# A nanobody across the strands and helices of a transglycosylase

A methionine at the very start of the target, a transglycosylase or one domain of it, lies against the framework of the starting nanobody. From there the site runs across several strands to a helical surface.

Target sequence: MKVTCDRCHKEFDNILKEKEKQIDGQCIIRTYLECPHCGEQYDVCYDSQSTLVLKKQIRRHTAMLGIIRDEHQYRRKLKDIEKKQKRLEREMKILQTKYCKYFEEKED

Starting nanobody: QLQLVESGGGLVQAGGSMRLSCAASGSIIFSYMGWHRQAPGKQRELVAAILAGKISYDDSVKGRFTISRDNTKNTVYLQMNSLKVEDTAVYYCARGGPGFTEFDYWGQGTQVTVSS

Structure prediction before any mutation:
């Protein structure tokens, strides 16, 4: 699938890039899209060690749903996953607000 | 919630319009959201997707279909205009979890039939 660049209006492939920096004593990872024609960048998300752990837990617990046959256990697992997803969302909003400026172009 | 519920499908004449809705049971902010379709005897194909405010379309629907989302209702829409018989398919809503870039959750699908 292709997306259209807002700056140069050319299409490019939806391929994610990552850049990491040490900020406030922790590793922060920026995931973004970059137009190969003009270099315009589009933020997708920001991660810390905490959000990476949450993502791994959510993926693992979601896979377990496919093998649970008891309705009560299934619903309990769903509730646990939803709680982790809400935490992940909150933490990602905080990271985006706090750290997006640290990844501006002047960083070489 | 991880559940996705599609609605809005049905029968429509060629040249007509139809809007599909996909209600998620949980927040879709930061989620990779997309619509796929599968016509009889064909492989399922990605039709439209939204990630981080960037929208992509398959070439066959560009200019006719519009994907959008309402984060307050946790709902993704597919507005389909200028429908053609070849748009006939089962349409599936798909999502990746928050911060994921792969589609891990799928709806049951809604039938769209375009008659000439």
């Amino acid at each position: 699938m292709k997306v259209t660049c807002d700056r140069c209006h050319k299409e490019f492939d939806n391929i994610l890039k990552e850049k990491e920096k040490q900020i406030d004593g922790q590793c922060i990872i920026r995931t973004y899209l970059e137009c190969p024609h003009c270099g315009e960048q589009y933020d997708v998300c920001y991660d810390s060690q905490s959000t990476l752990v949450l993502k791994k837990q959510i993926r693992r617990h979601t896979a377990m749903l496919g093998i649970i046959r008891d309705e009560h256990q299934y619903r309990r697992k769903l509730k646990d996953i939803e709680k982790k997803q809400k935490r992940l969302e909150r933490e990602m909003k905080i990271l985006q607000t706090k750290y997006c400026k640290y990844f501006e172009e002047k960083e070489d | 919630q991880l559940q996705l519920v599609e609605s809005g499908g049905g029968l429509v004449q060629a040249g007509g319009s139809m809007r599909l809705s996909c209600a998620a049971s949980g927040s879709i902010i930061f989620s990779y959201m997309g619509w796929h379709r599968q016509a009889p005897g064909k492989q399922r194909e990605l039709v439209a997707a939204i990630l981080a405010g960037k929208i992509s379309y398959d070439d066959s629907v560009k200019g006719r279909f519009t994907i959008s989302r309402d984060n307050t209702k946790n709902t993704v829409y597919l507005q389909m205009n200028s429908l053609k018989v070849e748009d006939t398919a089962v349409y599936y809503c798909a999502r990746g979890g928050p911060g994921f870039t792969e589609f891990d959750y799928w709806g049951q699908g809604t039938q769209v039939t375009v008659s000439s």

All structures and binding outcomes here are computed, not measured. Numbering is sequential along each chain and follows no antibody scheme.

## CDR2 on the strands

The first trial combines K54L and Y57F in CDR2, and it outperforms the starting design in silico. Binder K54 lies against target V3, L33 and Y42, with a hydrogen bond to the T4 backbone and a salt bridge to D6. Leucine gives up those polar bonds and settles among target V3, D6, F12 and Y42, a largely nonpolar patch that plausibly suits it better. Binder residue 57 only grazes the target in either form.

Elsewhere, binder I55 gains a backbone hydrogen bond with target T4, binder Y32 bonds to target N14, and binder S56 meets target V3. Both substitutions are carried forward.

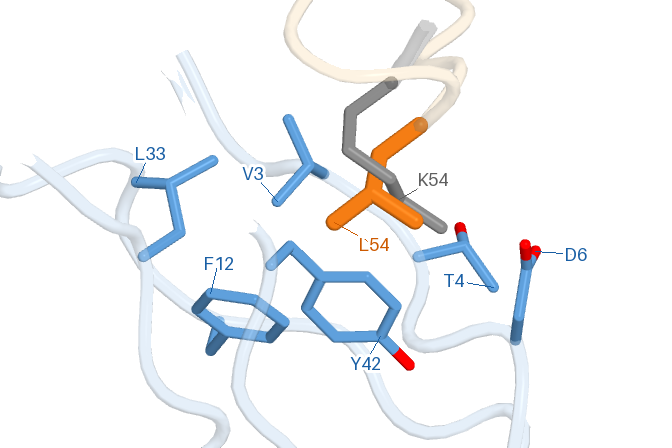
K54L, with the old side chain in gray, the new one in orange, and target residues including V3, D6, F12 and Y42 in blue. Only one of the repeated predictions is pictured each time, with dashes for its possible hydrogen bonds; some don't hold up in repeat predictions, and the text doesn't count them.

L51Y, also in CDR2, ranks worse than the best design so far. Leucine touches target L33 and V44, whereas tyrosine keeps only V44. Binder Y32 also loses its bond to target N14, and binder D104 its salt bridge to target R59. A large ring with a polar tip may fit this aliphatic surface poorly.

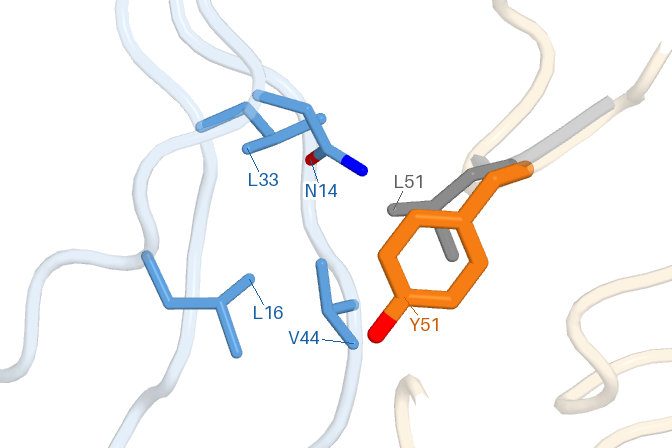
L51Y beside target N14, L16, L33 and V44.

## The loops spanning helices and strands

With F30L in CDR1, predicted binding is reduced. Phenylalanine reaches from target C45 on a strand to M92, K93 and Q96 on a helix, while leucine meets only E89. The contacts of binder L51 with target V44 and binder D104 with target R59 also lapse. The broad ring seems to fill a space that leucine cannot.

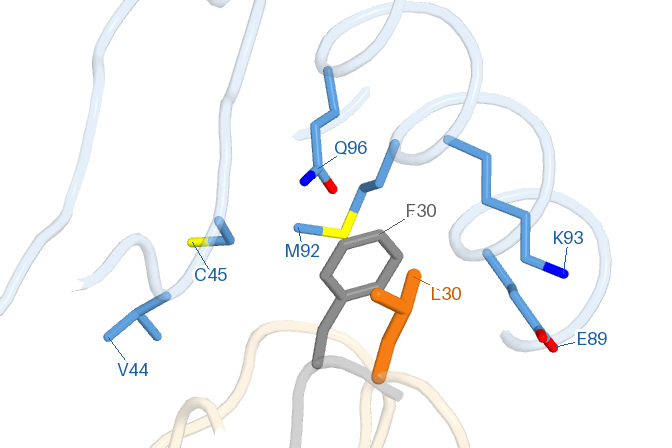
F30L with target C45, E89, M92, K93 and Q96.

Pairing L51A with I55Y in CDR2 ranks far worse. Beforehand, binder L51 covers target L33 and V44, and the backbone of binder I55 pairs with target T4. The variant cannot be placed reliably on the target. Lost nonpolar surface at 51 or added bulk at 55 could be responsible.

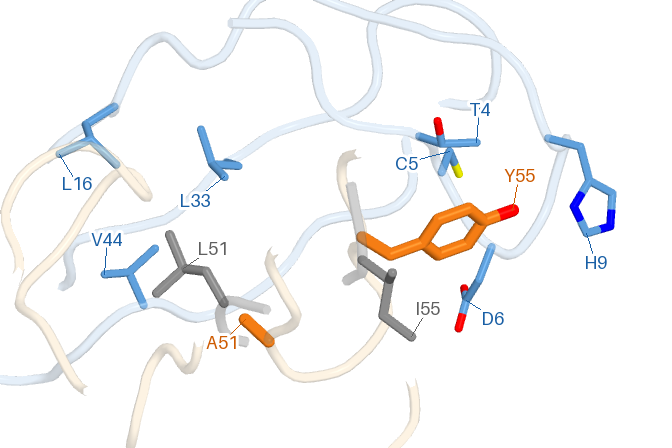
L51A and I55Y near target T4, D6, L33 and V44.

F100K in CDR3 is expected to enhance affinity greatly. Phenylalanine rests against target R59, whereas lysine only brushes target L16. The backbone of binder S27 gains a hydrogen bond to target E89, while binder S56 leaves target V3 and binder D104 loses its bridge to target R59. These contacts do not explain so large a gain, although lysine generally tolerates solvent better than phenylalanine. F100K joins the best design so far.

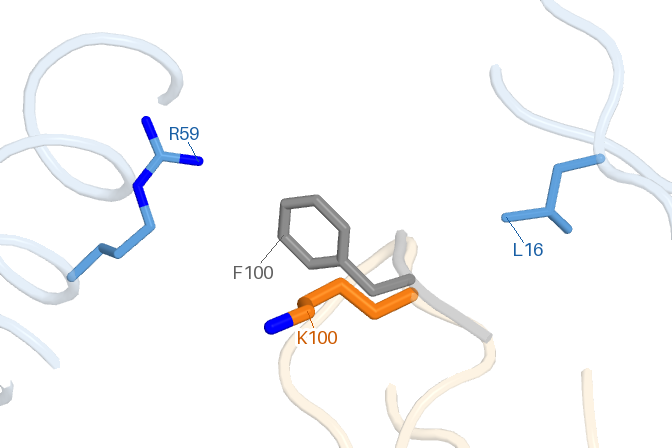
F100K with target L16 and R59.

The CDR2 substitution A52Y underperforms severely in silico. Alanine's methyl group sits against target Y42 and V44, and with tyrosine no dependable complex emerges. There is probably too little room for a ring.

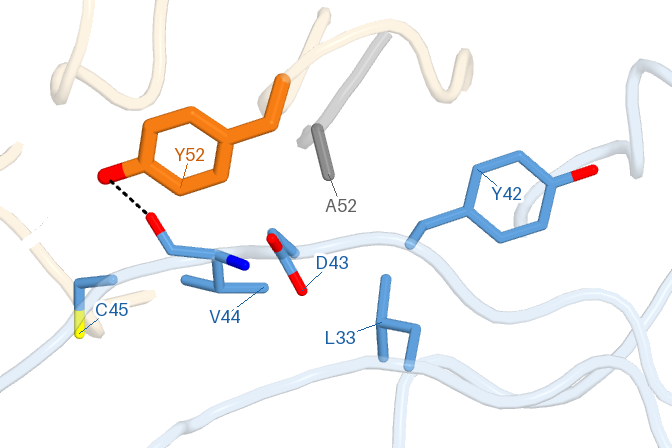
A52Y facing target L33, Y42, D43 and V44.

Together, L51I in CDR2 and P98G in CDR3 sharply reduce predicted binding. Isoleucine keeps target L33 but exchanges V44 for N14. Proline contacts target M92 and bonds through its backbone to target K55, whereas glycine merely skims target L16. A new contact between binder A49 and target M1 does not compensate. Altered branching at 51 and a looser CDR3 are both plausible causes.

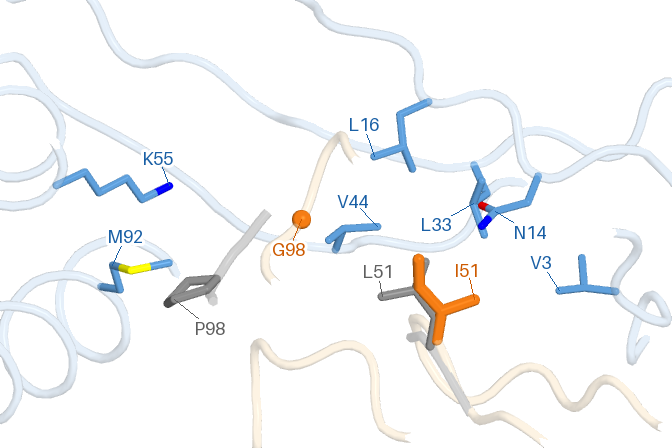
L51I and P98G among target N14, L16, L33, V44, K55 and M92.

## Around the strand edge

A trial of I29D in CDR1 with S56D in CDR2 ranks worse. Binder I29 leans on target K93, which aspartate hardly reaches. At 56, aspartate keeps the hydrogen bond to the target K2 backbone and shifts its packing from M1 to K2. Neither carboxylate gains a salt bridge, so either may shed water for little return.

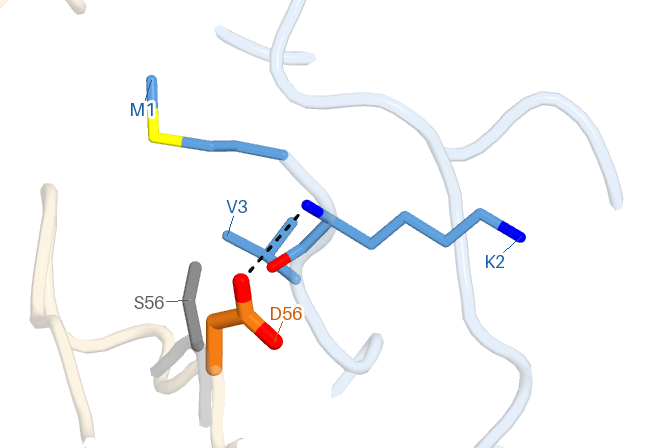
S56D alongside target M1, K2 and V3.

S56T alone improves predicted binding. Threonine likewise preserves serine's bond to the target K2 backbone and moves from M1 to K2. Since aspartate makes the same contacts, they cannot be the whole explanation. Threonine is neutral and β-branched, which may steady a strand conformation beside the target. The substitution is retained.

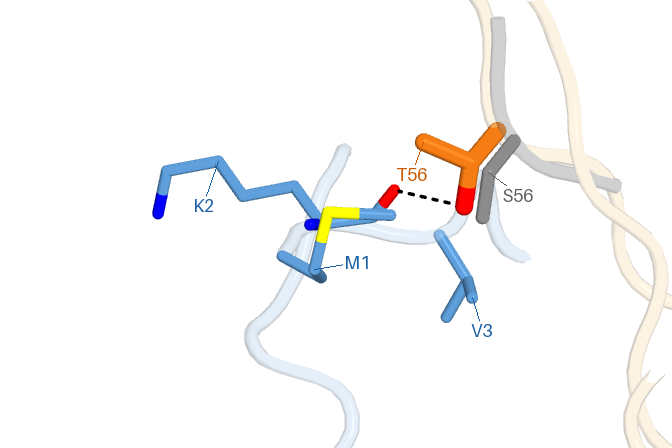
S56T alongside target M1, K2 and V3.

F57Y restores the original CDR2 tyrosine and leaves predicted binding essentially unchanged. Neither ring keeps a lasting contact with the target, which suggests that K54L supplies the gain in the first trial. The best design so far keeps F57.

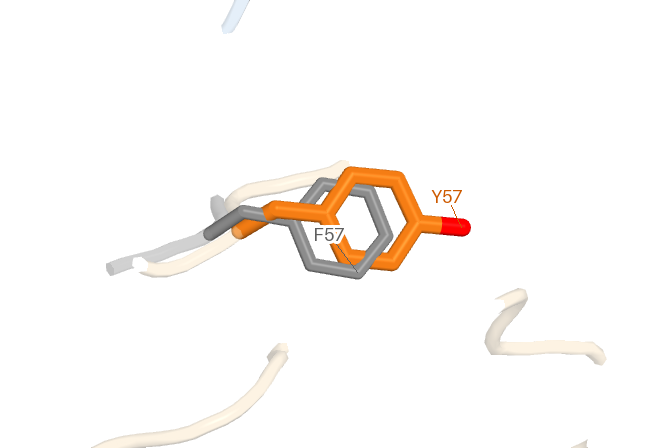
F57Y, with no target residue close enough to be drawn.

## Along CDR1

S27E underperforms the best design so far in silico. Glutamate retains serine's contact and backbone hydrogen bond with target E89, and adds packing and a salt bridge with target K93. Repulsion from E89 may outweigh that bridge, since a new charge feels all its neighbors.

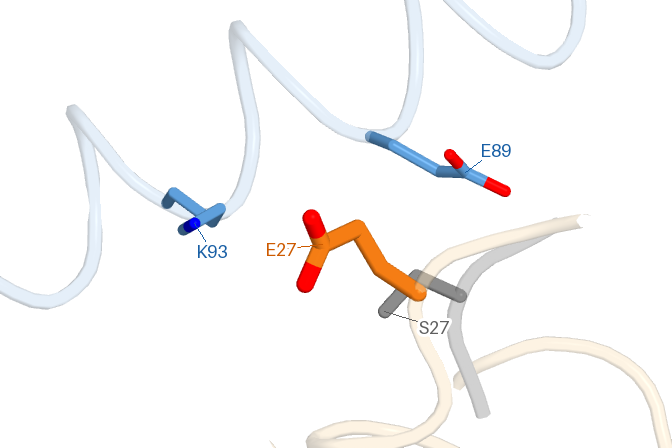
S27E next to target E89 and K93.

Y32R ranks far worse. Tyrosine lightly touches target M1 and N14, while arginine lies more fully against M1. Binder I29 gains contact with target K93, and binder L2 loses target Q85. Such modest shifts leave the size of the drop unexplained, though the ring may help support the binder's own loops.

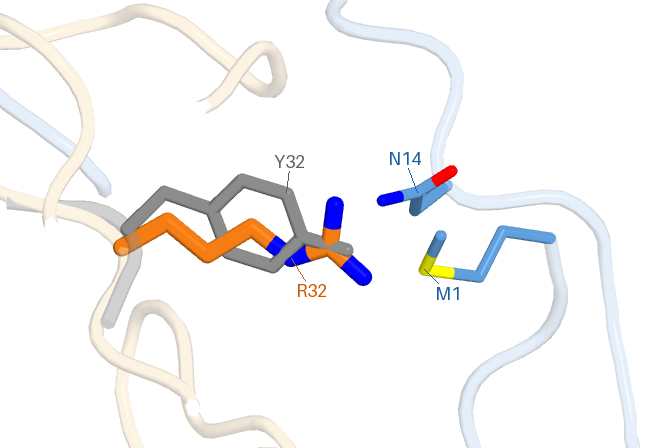
Y32R near target M1 and N14.

G26R is expected to reduce affinity. Glycine sits at the fringe of target E89, and arginine reaches target Q85 instead. Binder L2 loses its own contact with Q85, and binder S27 loses its backbone bond to E89. The long side chain appears to disturb an arrangement that glycine permits.

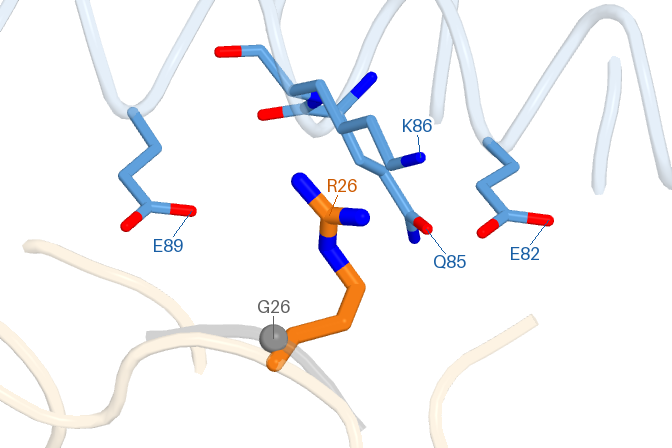
G26R with target E82, Q85, K86 and E89.

## The CDR2 turn and neighboring loops

Combining A52V in CDR2 with T101Q in CDR3 greatly reduces predicted binding. Binder A52 adjoins target V44, and binder T101 lies against target N14 and L16. The variant has no trustworthy docked arrangement. Crowding at 52 would agree with A52Y, but the longer glutamine could also contribute.

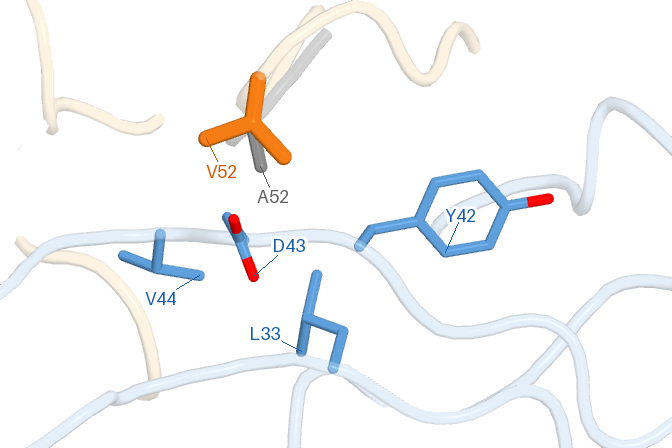
A52V facing target L33, Y42, D43 and V44.

The CDR2 pair A52S and L54H ranks far below the best design so far. Alanine contacts target V44, and leucine nestles among target V3, D6, F12 and Y42. Where their replacements sit is uncertain. Both bring polar groups to a mostly nonpolar surface, a likely cost that cannot be assigned to either alone.

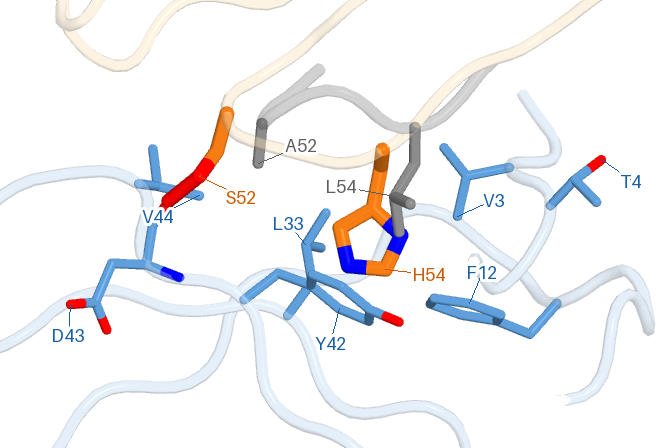
A52S and L54H among target V3, F12, Y42 and V44.

With I55P in CDR2 and P98V in CDR3, the design underperforms by a wide margin in silico. Binder residue 55 still shares a backbone hydrogen bond with target T4. Valine at 98 touches target K55 and M92 but lacks proline's backbone bond to K55. Binder F30 also loses target Q96, and binder L54 loses target D6. Adding or removing a proline can reshape a loop, so either change may be responsible.

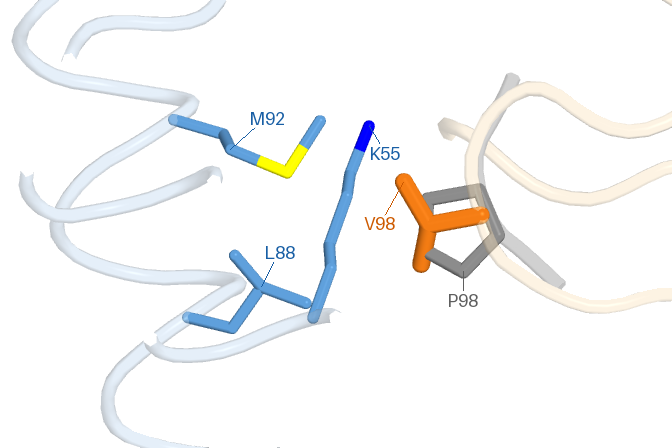
P98V beside target K55, L88 and M92.

Y32D in CDR1 is expected to reduce affinity substantially. Tyrosine's marginal contacts with target M1 and N14 give way to a complex too uncertain to interpret. Both charges fare badly here, which is consistent with a structural role for the ring.

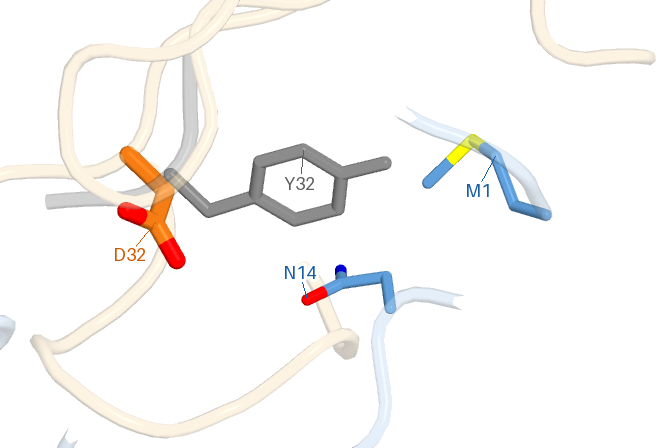
Y32D near target M1 and N14.

L54F in CDR2 ranks far worse. Leucine fits among target V3, D6, F12 and Y42, but phenylalanine yields no reliable placement. Both are hydrophobic, so size and shape probably make the difference.

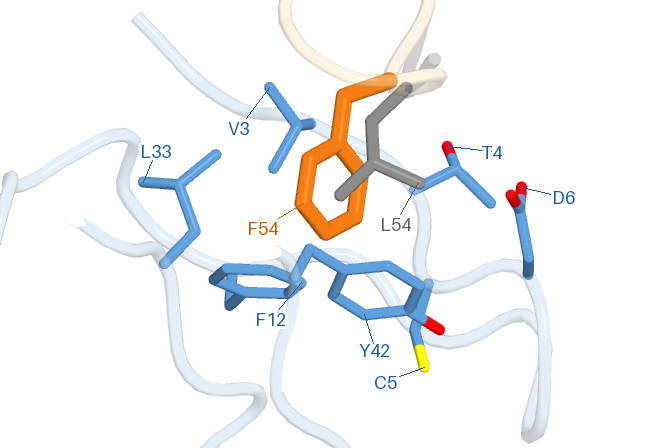
L54F among target V3, D6, F12, L33 and Y42.

## The whole interface

The best design overall carries K54L, S56T, Y57F and F100K. It ranks far better than the start, and its interface is predicted with confidence.

Final sequence: QLQLVESGGGLVQAGGSMRLSCAASGSIIFSYMGWHRQAPGKQRELVAAILAGLITFDDSVKGRFTISRDNTKNTVYLQMNSLKVEDTAVYYCARGGPGKTEFDYWGQGTQVTVSS

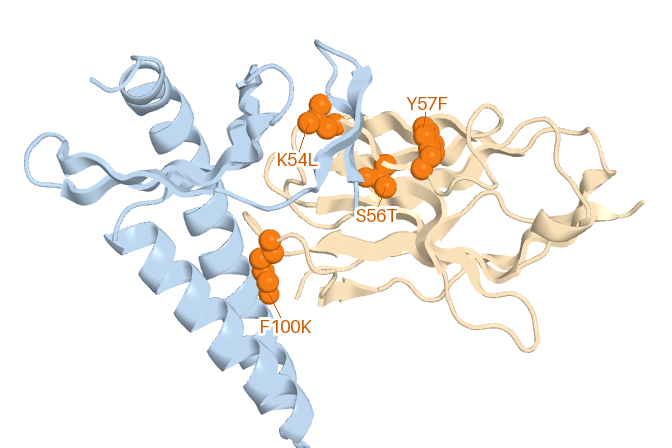
The final complex, with the target in pale blue, the binder in pale orange, and the side chains changed by K54L, S56T, Y57F and F100K as orange spheres.

On the target's strands, the predictions favor closely sized nonpolar side chains in CDR2: leucine at 51 against target L33 and V44, alanine at 52 against V44, and leucine at 54 among V3, F12 and Y42. At the strand edge, the favored design pairs the backbone of binder I55 with target T4 and bonds a threonine at 56 to the target K2 backbone.

Toward the helices, the predictions favor an aromatic ring at binder position 30 and small, uncharged residues at 26 and 27. Binder P98 is reasonable to keep, although it is only replaced alongside other changes. Lysine is preferred to phenylalanine at 100, and tyrosine to a charged residue at 32, while 57 accepts either phenylalanine or tyrosine.

The predictions argue against aromatic bulk at binder positions 51, 52 and 54, and against adding a charge merely because it can form a salt bridge.